The starting design is an 82-residue minibinder that lays its long first helix across a parvulin-like PPIase from Alphaproteobacteria.

Target sequence: MTRRVKRDIYVQKSITEKVDDAAIKTRYDELIKEFPAGPEVKARHILVKTEDEAKAIINELNGGADFEKLAKEKSTGPSGPRGGDLGYFGKGQMVPAFDKAVFELEKGKHSTEPVKSNFGWHVIKVDDTRQKSPPPLEQIKDRLSALVAQEKLQELVKDLRTKAKIERVK

Starting binder sequence: SEEEEEEEIIEELRRRIEMLRFELSFFIYQYRRAKIEYLFYILQNGGGNPPPPPGDLEGMLRIIKEMRPRLRRLIRRLERLQ

Structure prediction before any mutation:
Amino acid sequence: MTRRVKRDIYVQKSITEKVDDAAIKTRYDELIKEFPAGPEVKARHILVKTEDEAKAIINELNGGADFEKLAKEKSTGPSGPRGGDLGYFGKGQMVPAFDKAVFELEKGKHSTEPVKSNFGWHVIKVDDTRQKSPPPLEQIKDRLSALVAQEKLQELVKDLRTKAKIERVK
Amino acid sequence: SEEEEEEEIIEELRRRIEMLRFELSFFIYQYRRAKIEYLFYILQNGGGNPPPPPGDLEGMLRIIKEMRPRLRRLIRRLERLQ
Repeated sequence: MTRRVKRDIYVQKSITEKVDDAAIKTRYDELIKEFPAGPEVKARHILVKTEDEAKAIINELNGGADFEKLAKEKSTGPSGPRGGDLGYFGKGQMVPAFDKAVFELEKGKHSTEPVKSNFGWHVIKVDDTRQKSPPPLEQIKDRLSALVAQEKLQELVKDLRTKAKIERVK
Repeated sequence: SEEEEEEEIIEELRRRIEMLRFELSFFIYQYRRAKIEYLFYILQNGGGNPPPPPGDLEGMLRIIKEMRPRLRRLIRRLERLQ
């Protein structure tokens, strides 16, 4: 048996001992904390300095104006050049007044009143809505186990390289 | 007065910096969420020839990369005025 094969067997045995149901559950729990679960909106906005400017924009939109074009022309927000596009996001990810307004709008609708924030006055449009939930652990357990094994392999290899370096210096 | 005009410029610059910091943080958070969502998609569906990531991961990263230098330039300008 070659030195490479003995090393591979040692590494495989170490990983098998470290990947159990508790390690898998712990990793799953870590991942779902950041999973974007719940209702989401895809929204755009136009940010202007005054309420009157926002009201004028709403009047233009009621008359059939293109939201994206108005955002590129008039918005002072960083998203203006992208037509005000903010992409998909969940509750609590925008400032409170914006968050409340955007989640009360129906798909395809724009706000009928200006929305105030510390940044100025917003006109908001919802382009799409969706719901998200993570898959249950049982559906992903085998592949998650493989992911955990891969992560522990990387940790083990890093540790072995560090220990070998220390032994040579000594 | 000249002093009042300078203070208005400084205050407007601070507002722009706050707005950029907020939007930058927002897109960094959305980018992290999109990566987690895609990981779950692969774990659920397998990885042979995976579909494109959900959400526009490349678009979000491009936005972040564009905003960082803008923010740095504004901060540097504010520092020179103070």

Near one end of the interface, binder M19, F22 and F26 cover a patch formed by target L47, F89, M94, V95 and F119. At the other, binder L39, F40 and L43 settle among target L31, F35, P135, I140 and L144. All structures and effects here come from computer prediction, and nothing has been measured in a lab. Each step mutates the binder, starting from the best design so far, and is compared with that design.

Q: Binder Y29, in the first helix, rests against target Q93. What does Y29P do?

A: The design ranks lower. P29 keeps no steady contact with the target, and because proline lacks a backbone NH to donate a hydrogen bond, it probably disturbs the helix as well.

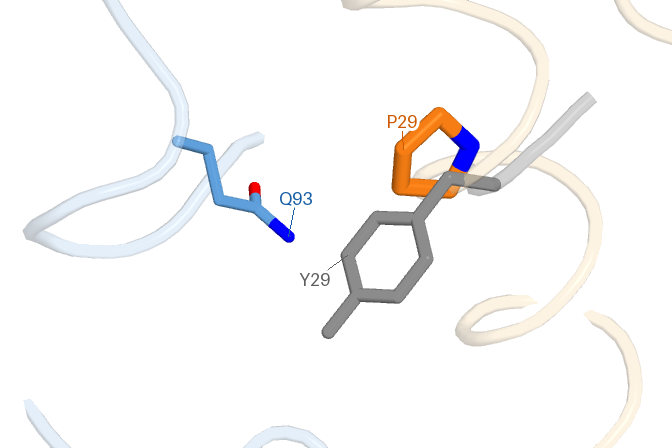
Y29P beside target Q93, with the old side chain in gray, the new one in orange and target residues in blue. Throughout, dashed lines are the polar contacts of just the one model drawn; a bond that most other predictions lack is treated as absent in the text.

Q: Binder F40 sits among target L31, I32, F35, P135 and I140. How does F40K fare?

A: It ranks far lower, and the binder can no longer be placed on the target with confidence. The likely cause is the cost of putting a charge into a hydrophobic pocket.

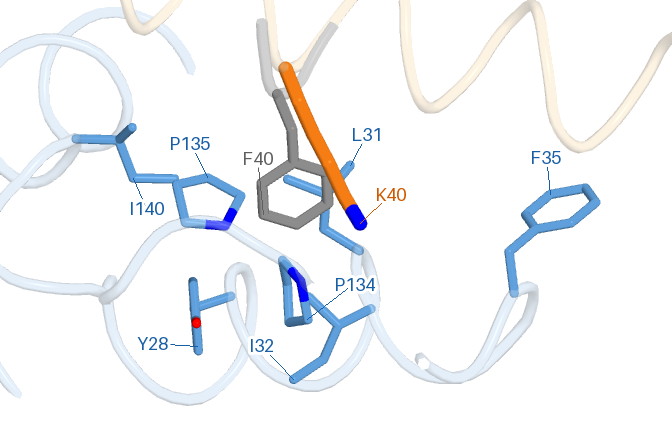
F40K among target L31, I32, F35, P135 and I140.

Q: Midway along the interface, binder R33 touches target P36 and forms a salt bridge with target E40. What follows from R33Y?

A: The result ranks lower. Tyrosine lies against target P36 and K132 and hydrogen-bonds to target R130 and K132, but the salt bridge is gone, and binder E37 loses its contact with target P36. The new bonds apparently do not repay those losses.

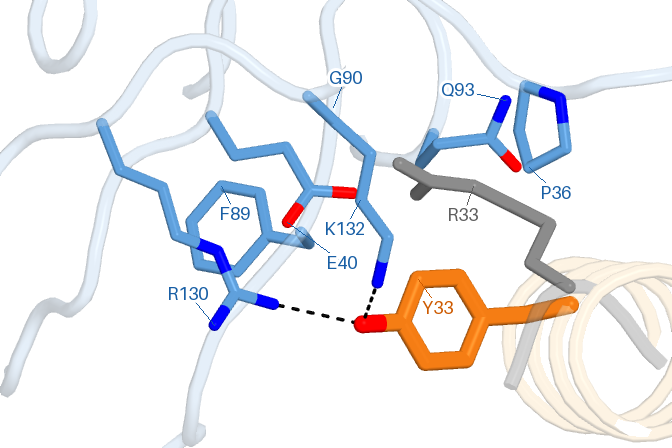
R33Y with target P36, E40, R130 and K132.

Q: Binder N45, at the end of the first helix, only grazes target R143. What is the effect of N45Y?

A: This design ranks higher, and N45Y is carried forward. Tyrosine also just grazes target R143, so local contacts do not explain the gain. A salt bridge does appear far away, between binder E23 and target R82.

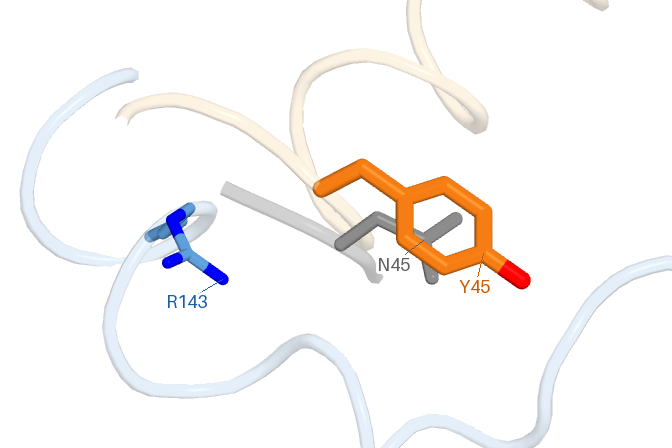
N45Y near target R143.

Q: Binder F40 now contacts target Y28, L31, F35, P134, P135 and I140, while binder G46, in the loop after the helix, makes a backbone hydrogen bond to target R143. What about F40V/G46W?

A: The ranking is about the same, and neither mutation is kept. Valine reaches only target L31, F35 and P135, tryptophan lies against target R143, and binder Q44 loses its backbone bond to that arginine. A smaller hydrophobic residue may be tolerable in the pocket, or the tryptophan may offset a loss.

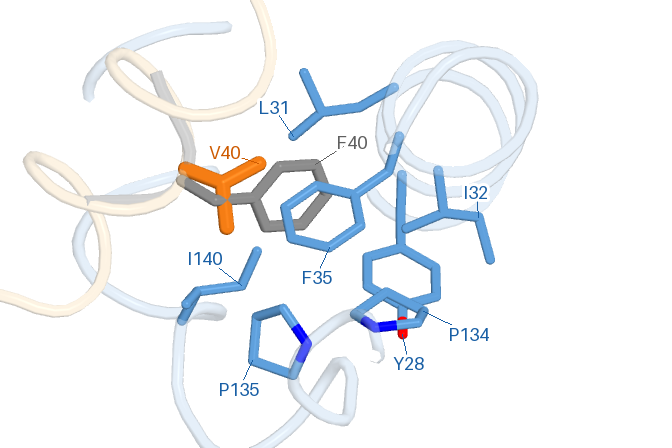
F40V among target Y28, L31, F35, P135 and I140.

Q: Binder E37 touches target F35 and P36 and forms a salt bridge with target K132. Binder L43 nestles against target I140, R143, L144 and L147. Where does E37M/L43M land?

A: It ranks far lower. The methionines preserve most of the packing, but the salt bridge and the contact with target L147 disappear, and binder F27 parts from target R82. Lost charge pairing and a poorer fit could both contribute, though this step cannot separate them.

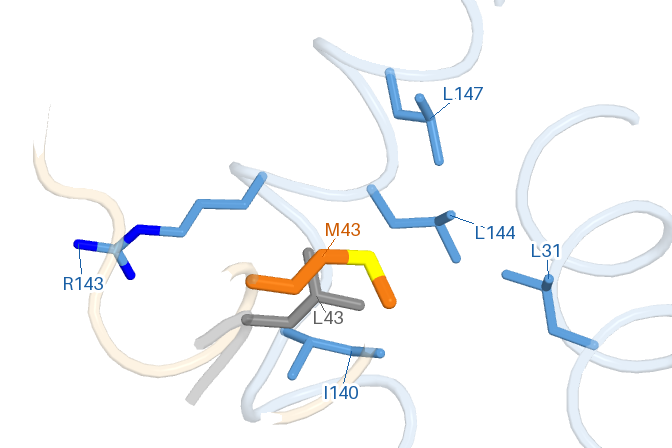
L43M with target I140, R143, L144 and L147.

Q: Binder F27, in the first helix, leans on target R82 and L86. What happens with F27R?

A: The design ranks higher, so F27R stays. Arginine retains the contact with target L86 and hydrogen-bonds to the backbone of target D85. Binder Q30 also trades its bond to target Q93 for bonds to the backbone of target L86 and Y88. These seem to outweigh the repulsion expected from target R82 nearby.

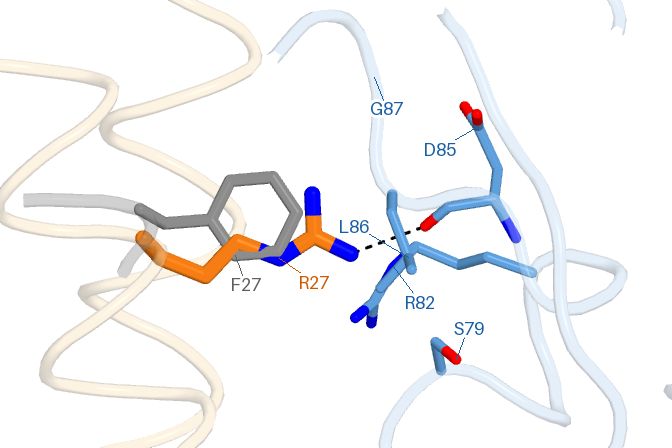
F27R with target R82, D85 and L86.

Q: Binder E23 touches target P78, hydrogen-bonds to the backbone of target S79 and pairs with target R82. Binder Q30 bonds to the backbone of target L86 and Y88. How does E23G/Q30L compare?

A: It ranks lower. Glycine makes no lasting contact, and leucine, whose side chain cannot hydrogen-bond, merely brushes the target strand. Binder R27 also loses its packing against target L86. The missing polar interactions are a plausible cause, perhaps along with glycine loosening the helix.

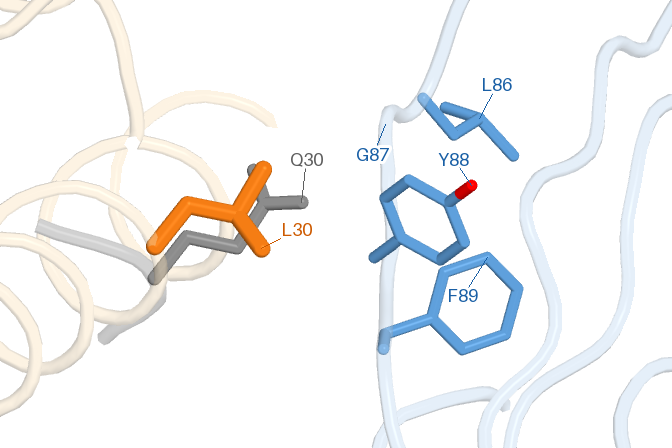
Q30L beside target L86, G87, Y88 and F89.

Q: Binder I36, in the first helix, rests on target E34. What does I36F bring?

A: This variant ranks lower. The ring still rests on target E34, and binder Y29 and R33 gain contacts, but salt bridges from binder E12 to target K49 and from binder E23 to target R82 are lost. The bulkier residue may shift the helix at the expense of its other end.

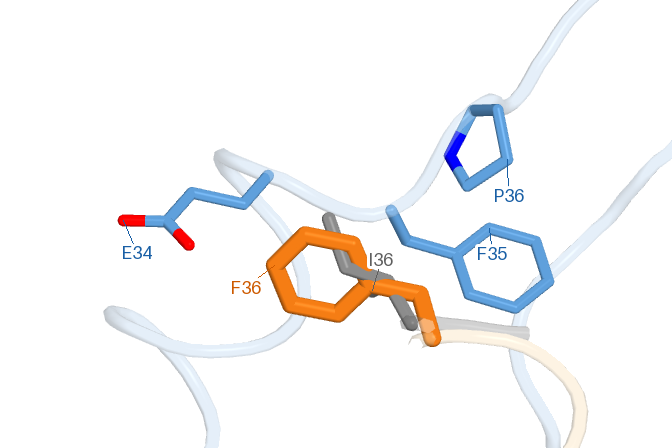
I36F next to target E34, F35 and P36.

Q: Binder R27 engages target L86 and the backbone of target D85. Binder Q44, late in the first helix, touches target P135 and I140 and hydrogen-bonds to target Q139 and R143. What comes of R27H/Q44H?

A: The pair ranks far lower. H27 only skims target R82, while H44 keeps target P135 and R143 but loses the others. The salt bridge from binder E23 to target R82 also goes. Histidine may be too short to reach the backbone as R27 does, although either mutation could be responsible.

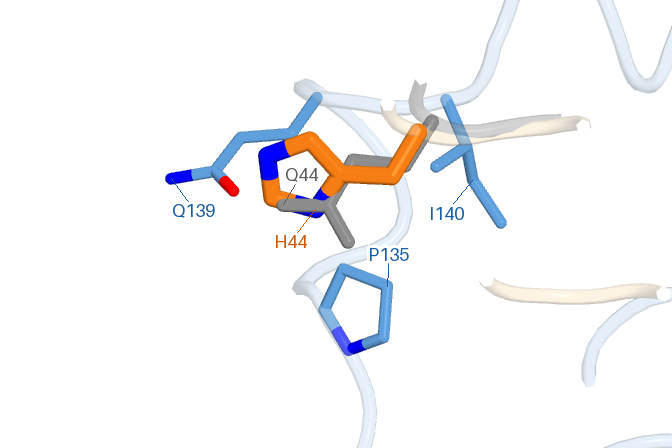
Q44H with target P135, Q139 and I140.

Q: Binder E37 lies against target K132 and forms a salt bridge with it. What does E37M do alone?

A: The design ranks lower. Methionine contacts target F35, P36 and K132 but cannot pair with the lysine's charge, which probably explains the drop. Binder L43 also loses target L147, so that loss in E37M/L43M need not have come from L43M.

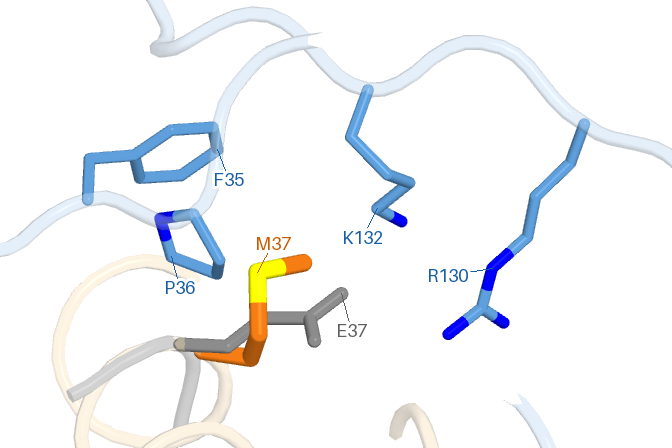
E37M with target F35, P36 and K132.

Q: Binder R15, early in the first helix, has no steady contact with the target. How does R15W turn out?

A: The rank is essentially unchanged, and R15 stays. Tryptophan packs against target K49 and F119 and hydrogen-bonds to the latter's backbone. Extra contacts at this edge appear to add little.

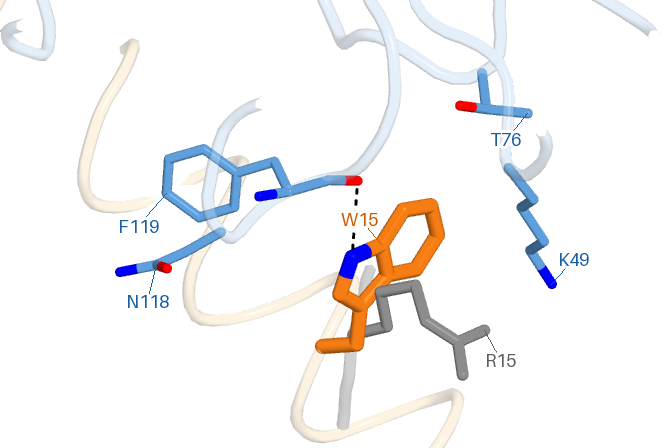
R15W near target K49 and F119.

Q: Binder Q44 still contacts target P135, Q139, I140 and R143. What does Q44H do by itself?

A: It ranks about level and is not adopted. Histidine reproduces the glutamine's contacts, including the hydrogen bond to target Q139. This points to R27H, alone or in combination, as the source of the fall with R27H/Q44H.

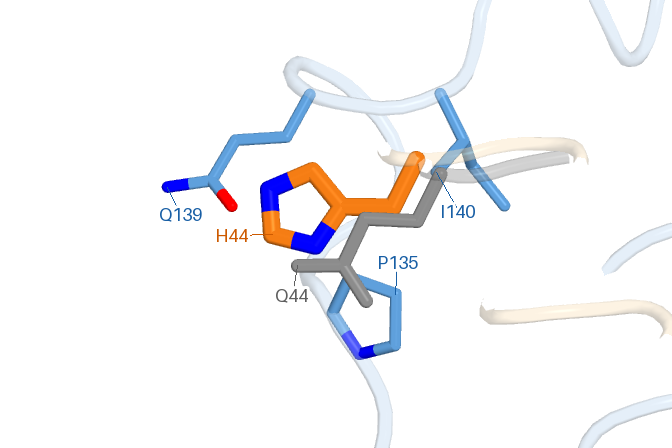
Q44H beside target P135, Q139 and I140.

Q: Binder M19 lies against target L47, P78 and F119, and binder Y29 against target Q93. What is the result of M19V/Y29N?

A: Together they rank higher, and both are carried forward. Valine reaches the same partners as methionine, while asparagine hardly touches target Q93. The contacts offer no clear reason, and neither mutation can be credited alone. Since tyrosine is dispensable here, the trouble with Y29P more likely lies in the proline.

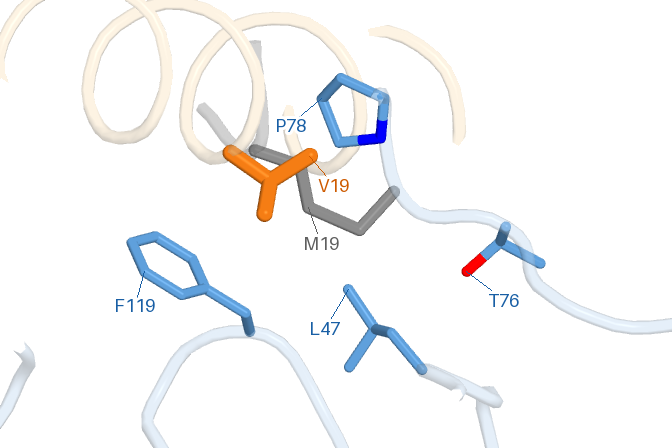
M19V among target L47, P78 and F119.

Q: Binder R27 sits close to target R82, touches target L86 and bonds to the backbone of target D85. How does R27P fare?

A: It ranks far lower. Proline has no stable target contact, and binder F22, F26 and R33 lose some packing, although new contacts form elsewhere. Losing the arginine's hydrogen bond and straining the helix probably both matter.

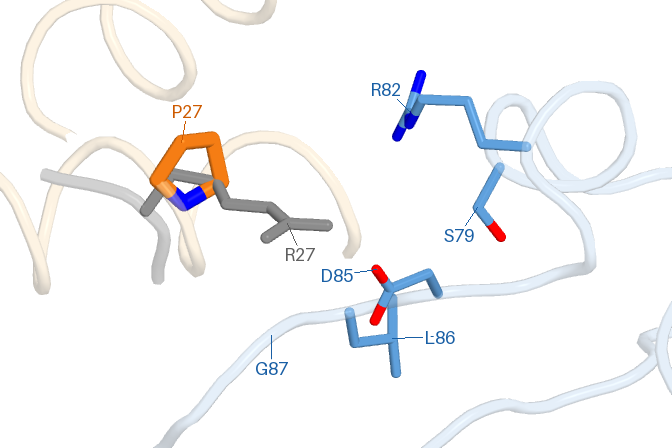
R27P with target R82, D85 and L86.

Q: Binder L20 presses on target P78, which binder M67 just reaches from the second helix. What happens with L20K/M67A?

A: The ranking hardly moves, and neither is kept. Lysine still lies against target P78, presumably using the hydrocarbon part of its side chain, while alanine gives up a contact that was already marginal.

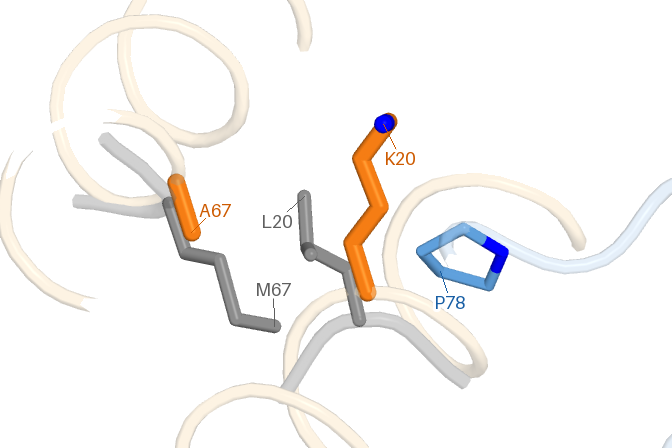
L20K/M67A near target P78.

Q: Binder Q44 touches target P135 and hydrogen-bonds to target Q139 and, through its backbone, to target R143. What follows from Q44A?

A: The design ranks about the same, and Q44 remains. Alanine only brushes target I140 and R143, which suggests that the glutamine's bonds contribute little overall, perhaps because water can replace them.

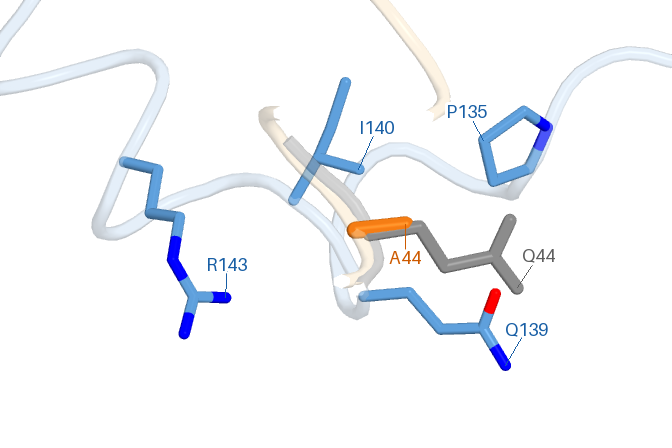
Q44A with target P135, Q139, I140 and R143.

Q: Binder E18, in the first helix, now makes only glancing contact with target F119. What does E18A do?

A: The rank holds roughly steady, so E18 is retained. Alanine's contact with target F119 is just as faint, consistent with a peripheral position.

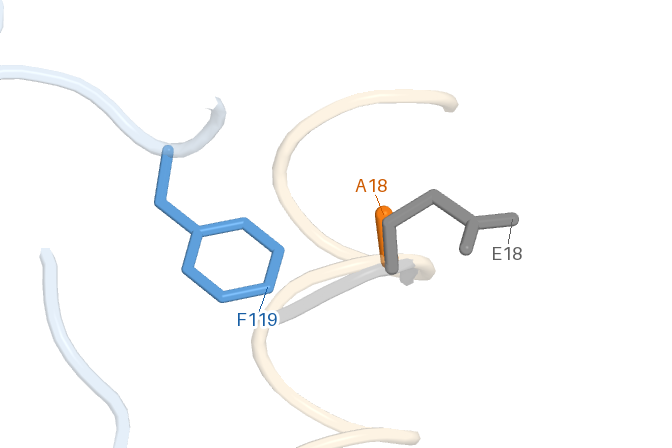
E18A beside target F119.

The best design overall carries M19V/F27R/Y29N/N45Y. It ranks far higher than the start, and its interface is predicted with confidence.

Final binder sequence: SEEEEEEEIIEELRRRIEVLRFELSFRINQYRRAKIEYLFYILQYGGGNPPPPPGDLEGMLRIIKEMRPRLRRLIRRLERLQ

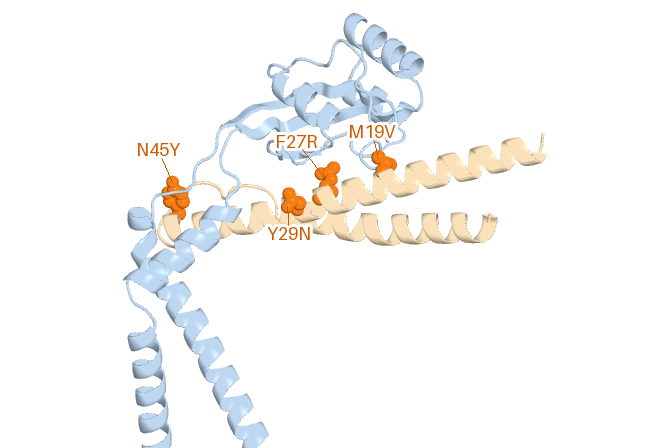
The final complex, with the target in pale blue, the binder in pale orange and side chains that differ from the start as orange spheres.

For this target, the predictions favor an unbroken helix that spans two hydrophobic patches. At one, binder V19, F22 and F26 cover target L47, F89, M94, V95 and F119, though the two phenylalanines are untested by mutation. At the other, binder L39, F40 and L43 supply nonpolar side chains to the pocket around target L31, F35 and I140.

Between the patches, the predictions favor polar side chains with specific partners. These are arginine at binder position 27 and glutamine at 30 for the target's exposed backbone, and glutamates at 23 and 37 for target R82 and K132. The evidence for positions 23 and 30 comes from a joint change. Arginine is also preferred to tyrosine at binder position 33, and tyrosine to asparagine at 45, the latter for no evident reason. Binder positions 15, 18, 20, 44 and 67 look tolerant of the substitutions tried.

The changes to avoid, for the sake of predicted binding, are proline within the helix, lysine at binder position 40, phenylalanine at 36, and trading the central salt bridges and backbone hydrogen bonds for hydrophobic contact.